The target was a bacterial YdhG-like domain-containing protein with the sequence MDVLVKNKVDLYPREAVSVLIQIRQAIYDIADEYQLGNVEETLKWGQPSYLVKGGSTVRFDWNPDFPERCFVFFHCQTKLVETFREVYGDQLEYQGKRAIVLRIKAPFPSVQLTHCLSLALRYHSLKQLPLLGC

The starting design was a 76-residue minibinder with the sequence GEEADEKFQKELTAVVTTPEAKMAWVFDRLQFIGFAARFIKRNAEADPGDLKQFKADLEYLRNFSERSLRHMIKLL

The predicted pose of the binder on its target:
Amino acid sequence: MDVLVKNKVDLYPREAVSVLIQIRQAIYDIADEYQLGNVEETLKWGQPSYLVKGGSTVRFDWNPDFPERCFVFFHCQTKLVETFREVYGDQLEYQGKRAIVLRIKAPFPSVQLTHCLSLALRYHSLKQLPLLGC
Amino acid sequence: GEEADEKFQKELTAVVTTPEAKMAWVFDRLQFIGFAARFIKRNAEADPGDLKQFKADLEYLRNFSERSLRHMIKLL
């Protein structure tokens, strides 16, 4: 784990760390499955951030003002969140055009979220397809 | 829902039109389904006491797979 990311994650409650680790695991597994190369893990705006060549950045956040939820952010100028909303509807929770919202007390929506992450990491190869090829 | 599913199918059918493009789309969806199954299995092996999450993961995969197969069959 990147040192700056680890320092930030050490400030999260255990439940938020568990959500991040599952997202991080999914990202690295996707990069391996589709042979996307090296995953760049950094802090961006104080948030754990993940990028591969040909993808769009995925960011994670937990905020003490909303201790029961985590956010997975996507670049607002992509069609990622609008596509997720169209495909998944109320199977996932969203915030605007920027985020998927995860409730720490609910089961982790591993398949739907992992699919959304795969679309982000493969974004530029998929962006010409309707609904990113969903 | 059902309206979003029909809208997706309509847009997909309008753009993915050649046999080659249809097969590429179907193969990519099948690749993800296989990956998701392996991912769920690996996560369950790492935390075998969390049956609530394992059951939820299986349900999510079932829903994703059934929707995907319906779209694949209708596209072809």
């Amino acid at each position: 784990m990147d040192v700056l990311v680890k320092n930030k994650v050490d400030l999260y409650p255990r439940e938020a760390v568990s959500v991040l680790i599952q997202i991080r695991q999914a990202i690295y597994d996707i990069a391996d499955e589709y042979q996307l190369g090296n995953v760049e893990e950094t802090l961006k705006w104080g948030q754990p951030s993940y990028l591969v060549k040909g993808g769009s950045t995925v960011r994670f956040d937990w905020n003490p003002d909303f201790p029961e939820r985590c956010f997975v952010f996507f670049h607002c100028q992509t069609k990622l969140v609008e596509t997720f909303r169209e495909v998944y509807g109320d199977q996932l929770e969203y915030q605007g055009k920027r985020a998927i919202v995860l409730r720490i007390k609910a089961p982790f929506p591993s398949v739907q979220l992992t699919h959304c992450l795969s679309l982000a990491l493969r974004y530029h190869s998929l962006k010409q397809l309707p609904l990113l090829g969903c | 829902g059902e309206e979003a599913d029909e809208k997706f199918q309509k847009e997909l059918t309008a753009v993915v039109t050649t046999p080659e493009a249809k097969m590429a789309w179907v193969f990519d969806r099948l690749q993800f389904i296989g990956f998701a199954a392996r991912f769920i299995k690996r996560n369950a092996e790492a935390d075998p006491g969390d049956l609530k999450q394992f059951k939820a993961d299986l349900e999510y995969l079932r829903n994703f797979s059934e929707r995907s197969l319906r779209h694949m069959i209708k596209l072809l």

The site comprised target helices bearing D29, I30, E33 and Y34, E86 to Y88, and S110 to R122, together with loops around F108 and from L129 to the terminal C134. The binder's second helix laid F32 and F35 against this surface, flanked by salt bridges from its D28, R38 and R42 to target R122, E33 and D29. Its first helix met the terminal loop, and its third lay along target P107 to H115. All structures and binding effects described here were computed, and none was tested by experiment. Each variant was made from, and compared with, the incumbent, the best design up to that point.

The first variant combined F8→V, F39→H and Q53→V. Binder F8 had rested on target L131 and C134, F39 on Q25 and A26, and Q53 on P107 and F108, with a hydrogen bond to the F108 backbone. The variant was predicted to bind more weakly. H39 hydrogen-bonded to target S110 and T114, but V8 kept only L131 and V53 had no stable partner. The smaller valines may have cost more than histidine supplied, although the effects could not be separated.

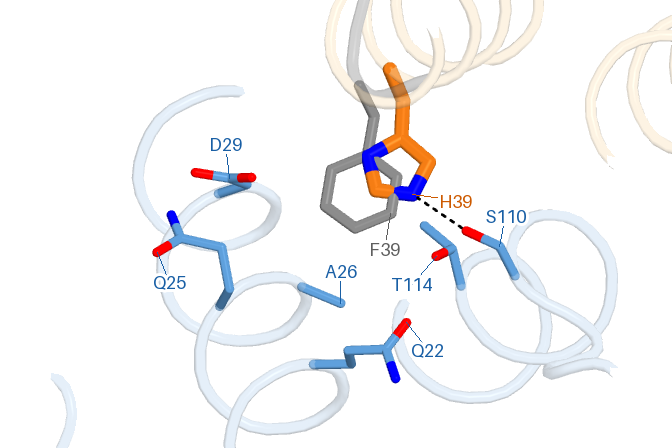
F39→H near target Q25, A26, S110 and T114, with the old side chain gray, the new one orange and target residues blue. The close-ups each come from a single predicted structure, whose polar contacts are dashed; the text follows the consensus of the predictions, so the two can differ.

F35→L replaced a ring that lay against target D29, I30, E33 and T114. Predicted affinity decreased. Leucine retained I30 and E33 but not the others, suggesting that a smaller aliphatic group could not span this patch between two helices.

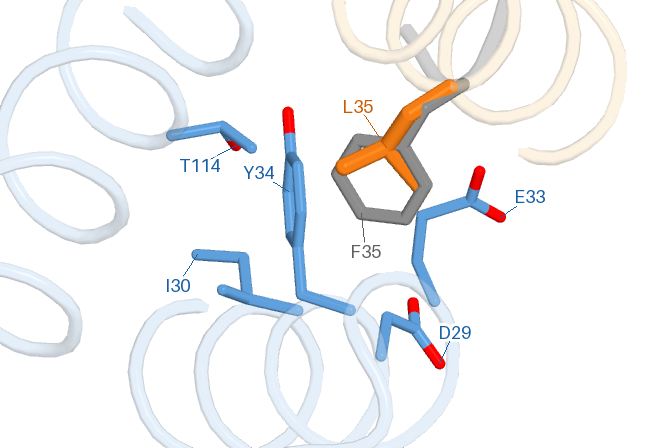
F35→L among target D29, I30, E33 and T114.

G1→S altered the binder's N-terminal residue, which had no steady contact with the target. This variant outperformed the starting design in silico and became the incumbent. Serine made no steady contact either. Elsewhere, binder F8 and L12 gained target P130 while other contacts lapsed, so the interface offered no clear explanation.

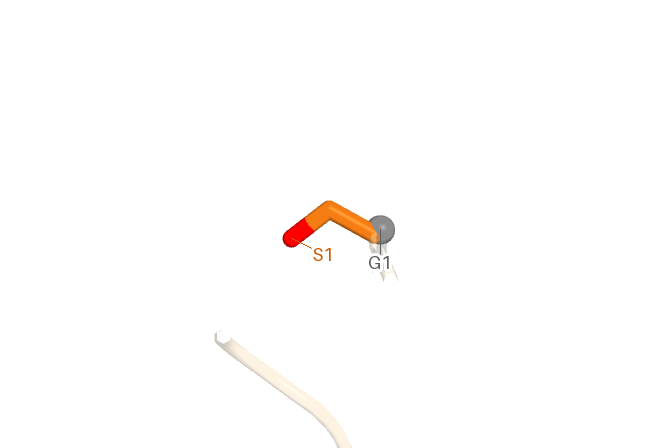
G1→S, with the old binder laid onto the new pose and no target residue near enough to draw.

F39→Q, I40→H and R42→F were introduced together. In the incumbent, F39 touched target S110, V111 and T114, I40 touched V111, and R42 paired with D29. The variant scored far below the incumbent, and no binding mode could be modeled reliably. Losing a salt bridge while making two hydrophobic positions polar was a plausible cause, but no single mutation could be blamed.

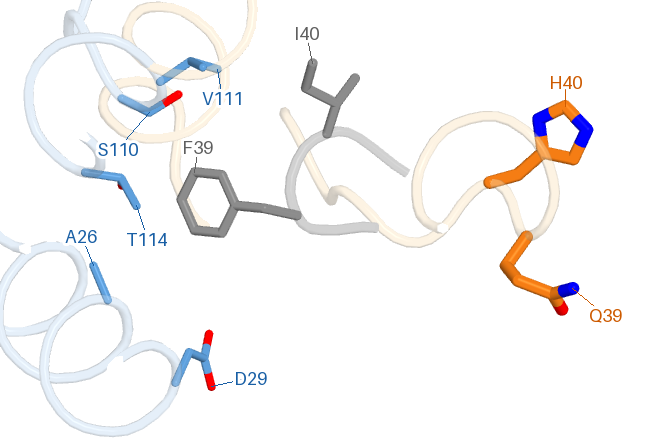
F39→Q and I40→H near target D29, S110, V111 and T114, with the variant laid onto the earlier pose.

F35→Y added a hydroxyl to the ring contacting target D29, I30, E33 and T114. The variant was predicted to bind much more weakly, and its placement on the target was uncertain. The patch may have lacked either room or a hydrogen-bonding partner for the added group.

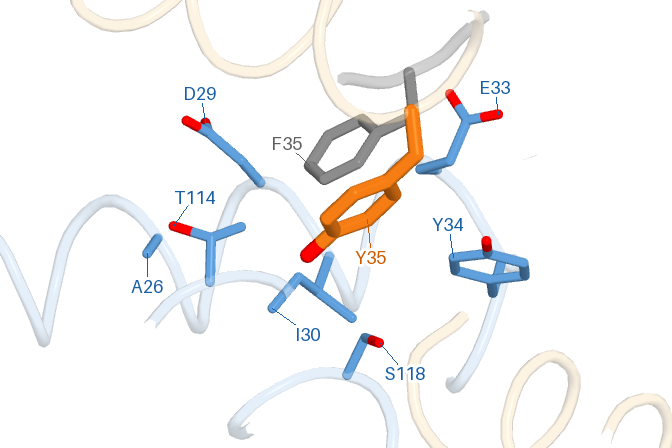
F35→Y near target I30, E33, Y34 and T114, with the variant laid onto the earlier pose.

Y60→E exchanged a tyrosine that hydrogen-bonded to target Y88 and lay against Y88, V111 and Q112. Predicted affinity increased, and the mutation was carried forward. Glutamate left Y88, fitted against P109, V111 and Q112, and hydrogen-bonded to the backbone of S110 and V111. These residues begin a target helix, where backbone NH groups lack partners within the helix, so the carboxylate probably served as a cap.

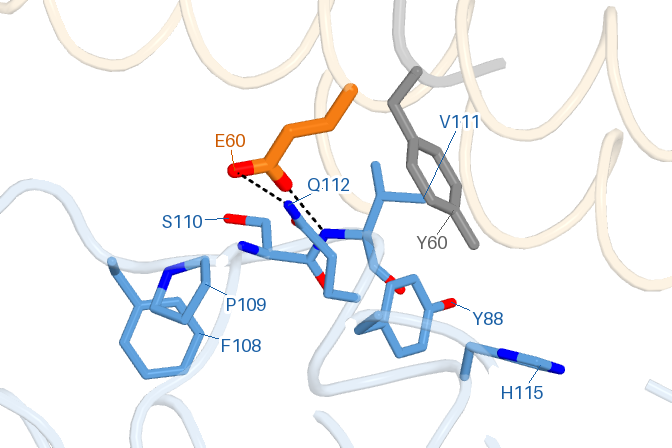
Y60→E beside target Y88 and P109 to Q112.

The next variant carried V16→L, F39→Q and N63→Y. Neither V16 nor N63 had a consistent target contact, whereas F39 lay on A26, S110 and T114. It was predicted to bind more tightly, and all three mutations entered the incumbent. L16 grazed target L129, Q39 hydrogen-bonded to D29, and Y63 settled against Y88 and Q91 while bonding to the V87 backbone. Binder R67 also acquired a bond to the target C134 backbone. The enlarged interface could explain the gain, though no mutation was isolated. Glutamine at 39, part of an earlier rejected variant, was evidently tolerable in this setting.

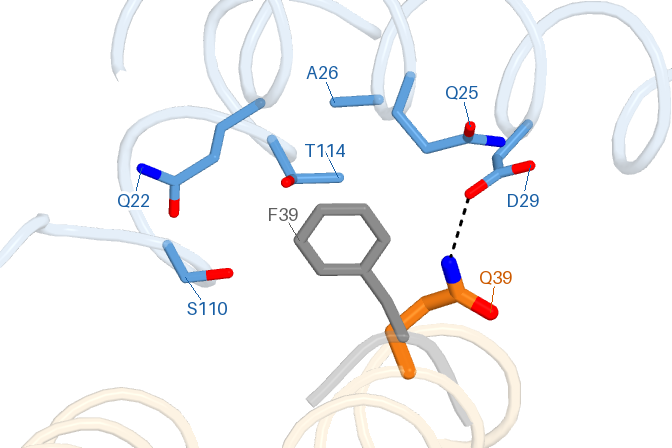
F39→Q near target A26, D29, S110 and T114.

F35→R placed a charged side chain where the ring had met target D29, I30, E33 and T114. The variant underperformed by a wide margin in silico. Arginine touched E33 and T114 but formed no salt bridge, and binder Q31 and Q39 lost hydrogen bonds. Despite its acidic neighbors, this position appeared to call for a flat, nonpolar group able to cover I30.

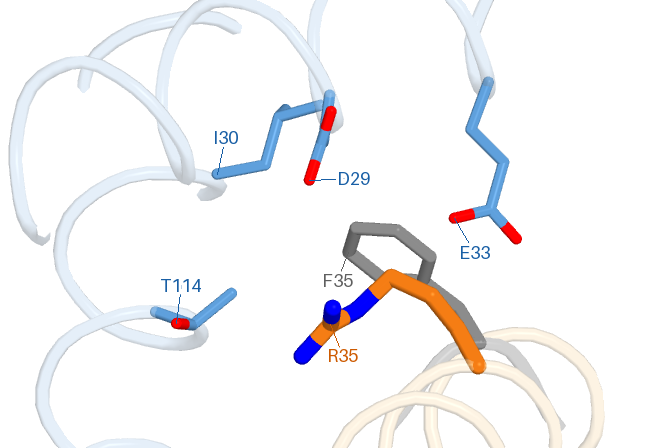
F35→R among target D29, I30, E33 and T114.

F8→L removed the ring lying across target P130, L131, G133 and C134. Predicted affinity fell sharply. Leucine kept all but G133, while farther away binder Q31 lost a hydrogen bond to target E33 and E60 lost its bond to the V111 backbone. A broad ring may have steadied the whole pose, since the local change hardly accounted for so large a decrease.

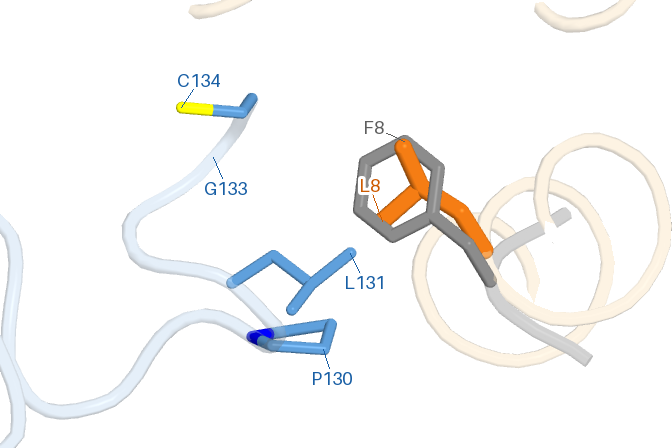
F8→L against target P130, L131, G133 and C134.

R29→Q, Q31→R and E60→Q were then combined. Binder R29 had only brushed target H115, G133 and C134, Q31 had hydrogen-bonded to E33 and rested on Y34, and E60 had bonded to the V111 and Q112 backbone. The variant scored about level with the incumbent, which was retained. Q29 bonded to the G133 backbone, R31 formed a salt bridge with E33, and Q60 maintained the cap. The added polar contacts brought no net benefit, perhaps because water competed for them.

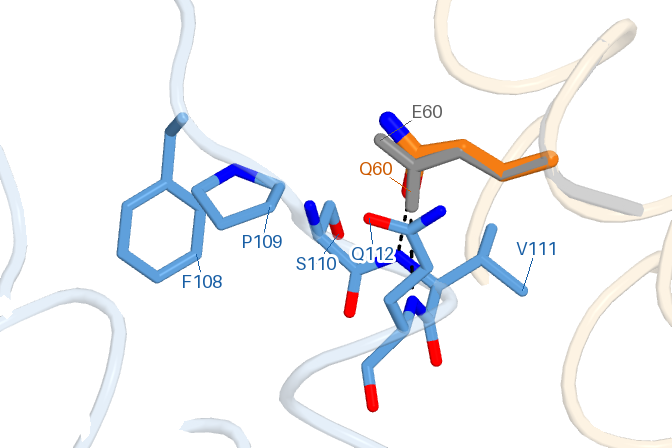
E60→Q, one of the combined mutations, beside target P109 to Q112.

E60→Q was also made alone, at the glutamate that touched target P109 and capped V111 and Q112. Predicted affinity was essentially unchanged, and glutamate stayed. Glutamine reproduced the same packing and backbone bonds, implying that reach and an accepting oxygen mattered more than negative charge.

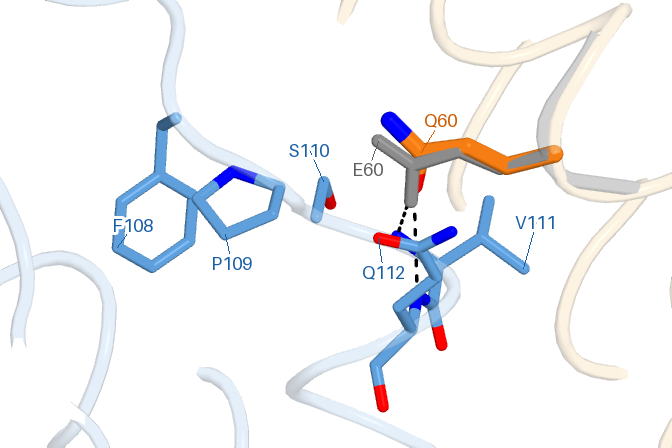
E60→Q alone, beside target P109 to Q112.

E60→I put a branched hydrocarbon in place of the same contacts with target P109, V111 and Q112. This variant was predicted to bind far more weakly and yielded no dependable model of the complex. Isoleucine cannot accept hydrogen bonds from its side chain and would presumably have left the target's backbone NH groups unsatisfied.

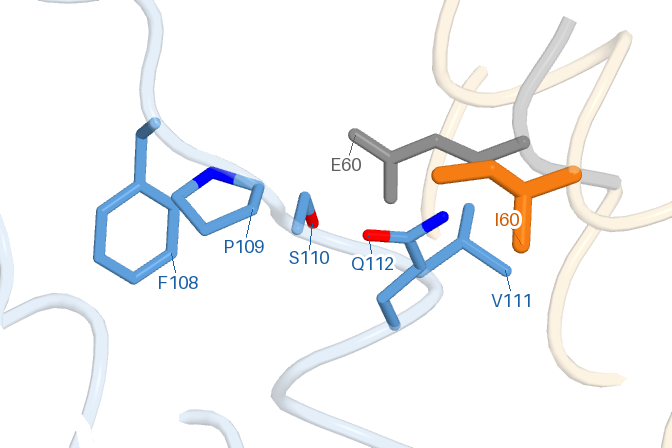
E60→I near target P109 to Q112, with the variant laid onto the earlier pose.

Another variant joined F8→I, E60→W and Y63→R, altering the ring on the target's terminal loop, the helix cap, and the tyrosine engaging target V87, Y88 and Q91. It scored below the incumbent. I8 held only L131, W60 lay on Y88, V111 and Q112 without the backbone bonds, and R63 scarcely reached Q91. Each position gave up contacts, so any could have contributed.

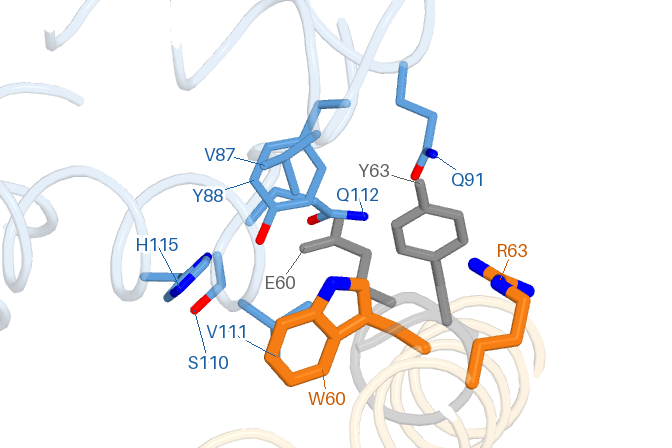
E60→W and Y63→R near target V87, Y88, Q91, V111 and Q112.

R29→W, N43→R and R67→Q were made together. Binder R29 had lightly touched target H115, G133 and C134, N43 had skimmed S110, and R67 had bonded to the C134 backbone. Predicted affinity decreased greatly. W29 packed against the residues arginine had brushed and bonded to the G133 backbone, and R43 bonded to S110. However, Q67 lost touch with the target and binder Y63 lost V87 and Y88. Weaker anchoring of the third helix may have outweighed the additions.

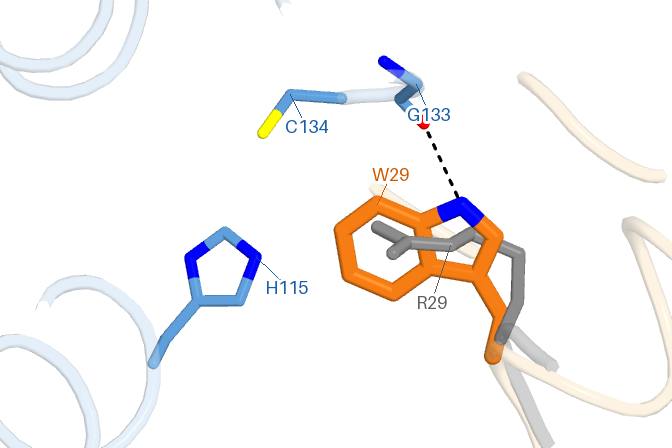
R29→W beside target H115, G133 and C134.

R67→F changed only the arginine bonded to the target C134 backbone. The variant underperformed the incumbent in silico. Phenylalanine rested on C134 without that bond, which passed to binder R29. The end of the target chain seemed to favor a long, positively charged donor at 67 over nonpolar contact.

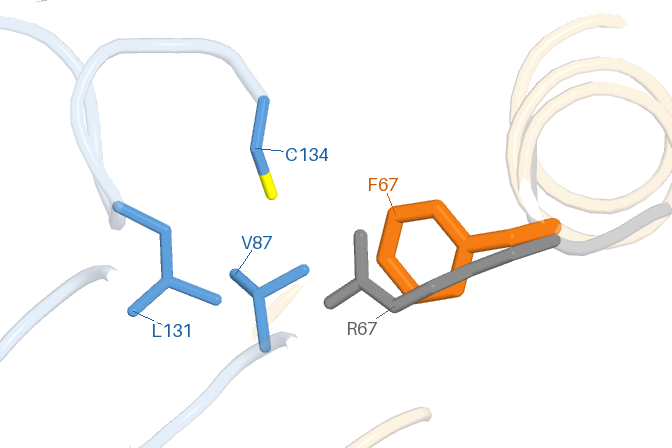
R67→F near target V87, L131 and C134.

L12→I reshaped a side chain resting on target P130. The two designs scored about the same, and leucine was kept. Isoleucine preserved the contact, suggesting that either hydrophobic shape could cover the proline.

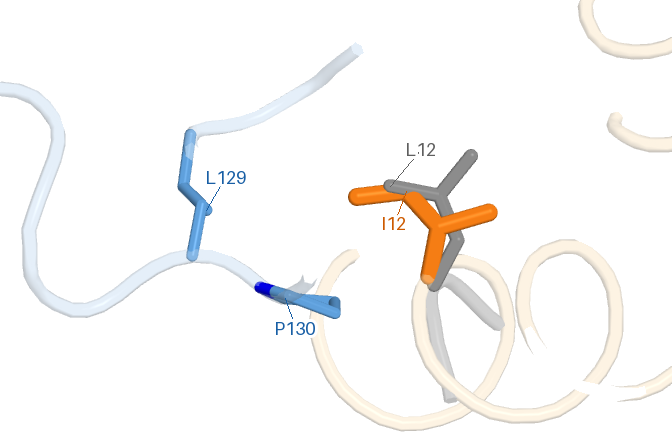
L12→I beside target L129 and P130.

L12→T, F32→Q and E60→D were combined at residues contacting, respectively, target P130, T114 and H115, and P109, V111 and Q112. The variant was predicted to bind much more weakly. T12 and Q32 made only glancing contacts, and D60 bonded to Q112 without capping the backbone. Binder F8 also lost P130 and L131, and R67 its bond to C134. Reduced hydrophobic packing and aspartate's shorter reach were both plausible, but inseparable, causes.

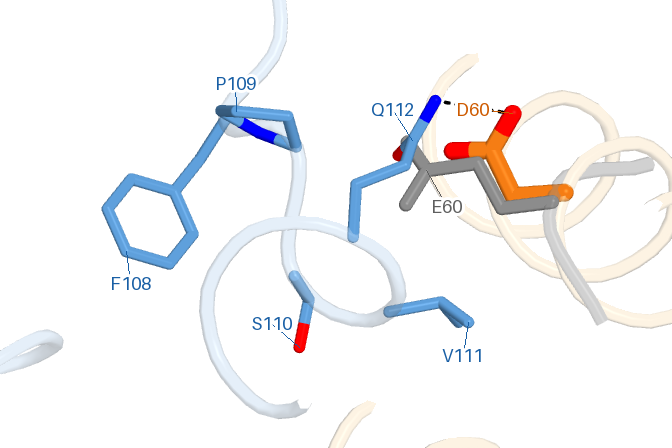
E60→D beside target P109 to Q112.

F8→Y added a hydroxyl to the ring on target P130, L131, G133 and C134. Predicted affinity barely changed, and the incumbent stood. Tyrosine retained P130, L131 and C134 and bonded to the C134 backbone. Like leucine it gave up G133, so the aromatic ring, rather than that contact, probably explained the difference between them.

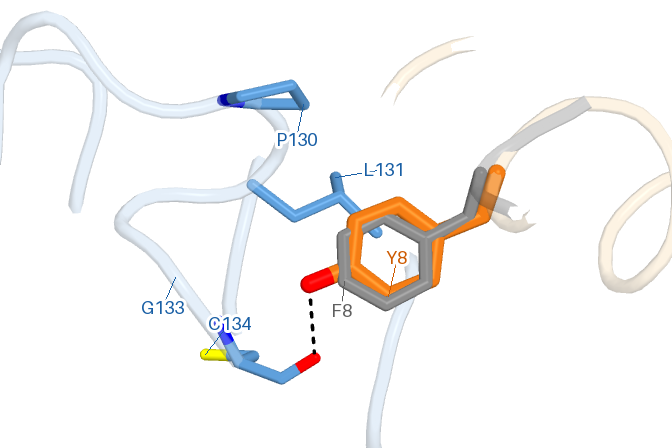
F8→Y against target P130, L131, G133 and C134.

The best design overall carried G1→S, V16→L, F39→Q, Y60→E and N63→Y. It was predicted to bind far more tightly than the starting design, with a confidently modeled interface, and had the sequence SEEADEKFQKELTAVLTTPEAKMAWVFDRLQFIGFAARQIKRNAEADPGDLKQFKADLEELRYFSERSLRHMIKLL

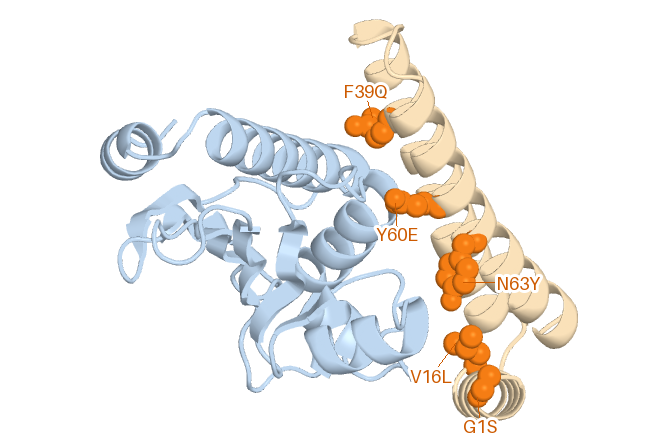
The final complex, with the target pale blue, the binder pale orange and side chains differing from the start as orange spheres.

Taken together, the predictions favored aromatic packing bordered by well-placed polar groups. Binder position 35, over target I30 and T114, was best served by phenylalanine, with leucine worse and tyrosine or arginine much worse. Position 8, on the terminal loop, accepted phenylalanine or tyrosine, whereas every variant with an aliphatic residue there scored lower. Leucine or isoleucine at 12 covered target P130. At 60, the models favored glutamate or glutamine, long enough to accept hydrogen bonds from the start of the target helix at V111 and Q112, and strongly disfavored isoleucine. Arginine was preferred to phenylalanine at 67, facing target C134.

Support for binder F32, Q39, I40, R42 and Y63 was less direct, since they changed only alongside other residues, and the salt bridges from D28 and R38 were never varied. The predictions nonetheless favored keeping this arrangement, with hydrophobic groups on target V111, T114 and H115, polar partners for D29 and E33, and a ring against Y88. They argued against shrinking the aromatic anchors or abandoning the helix cap, and showed no advantage in merely adding polar contacts at the margins.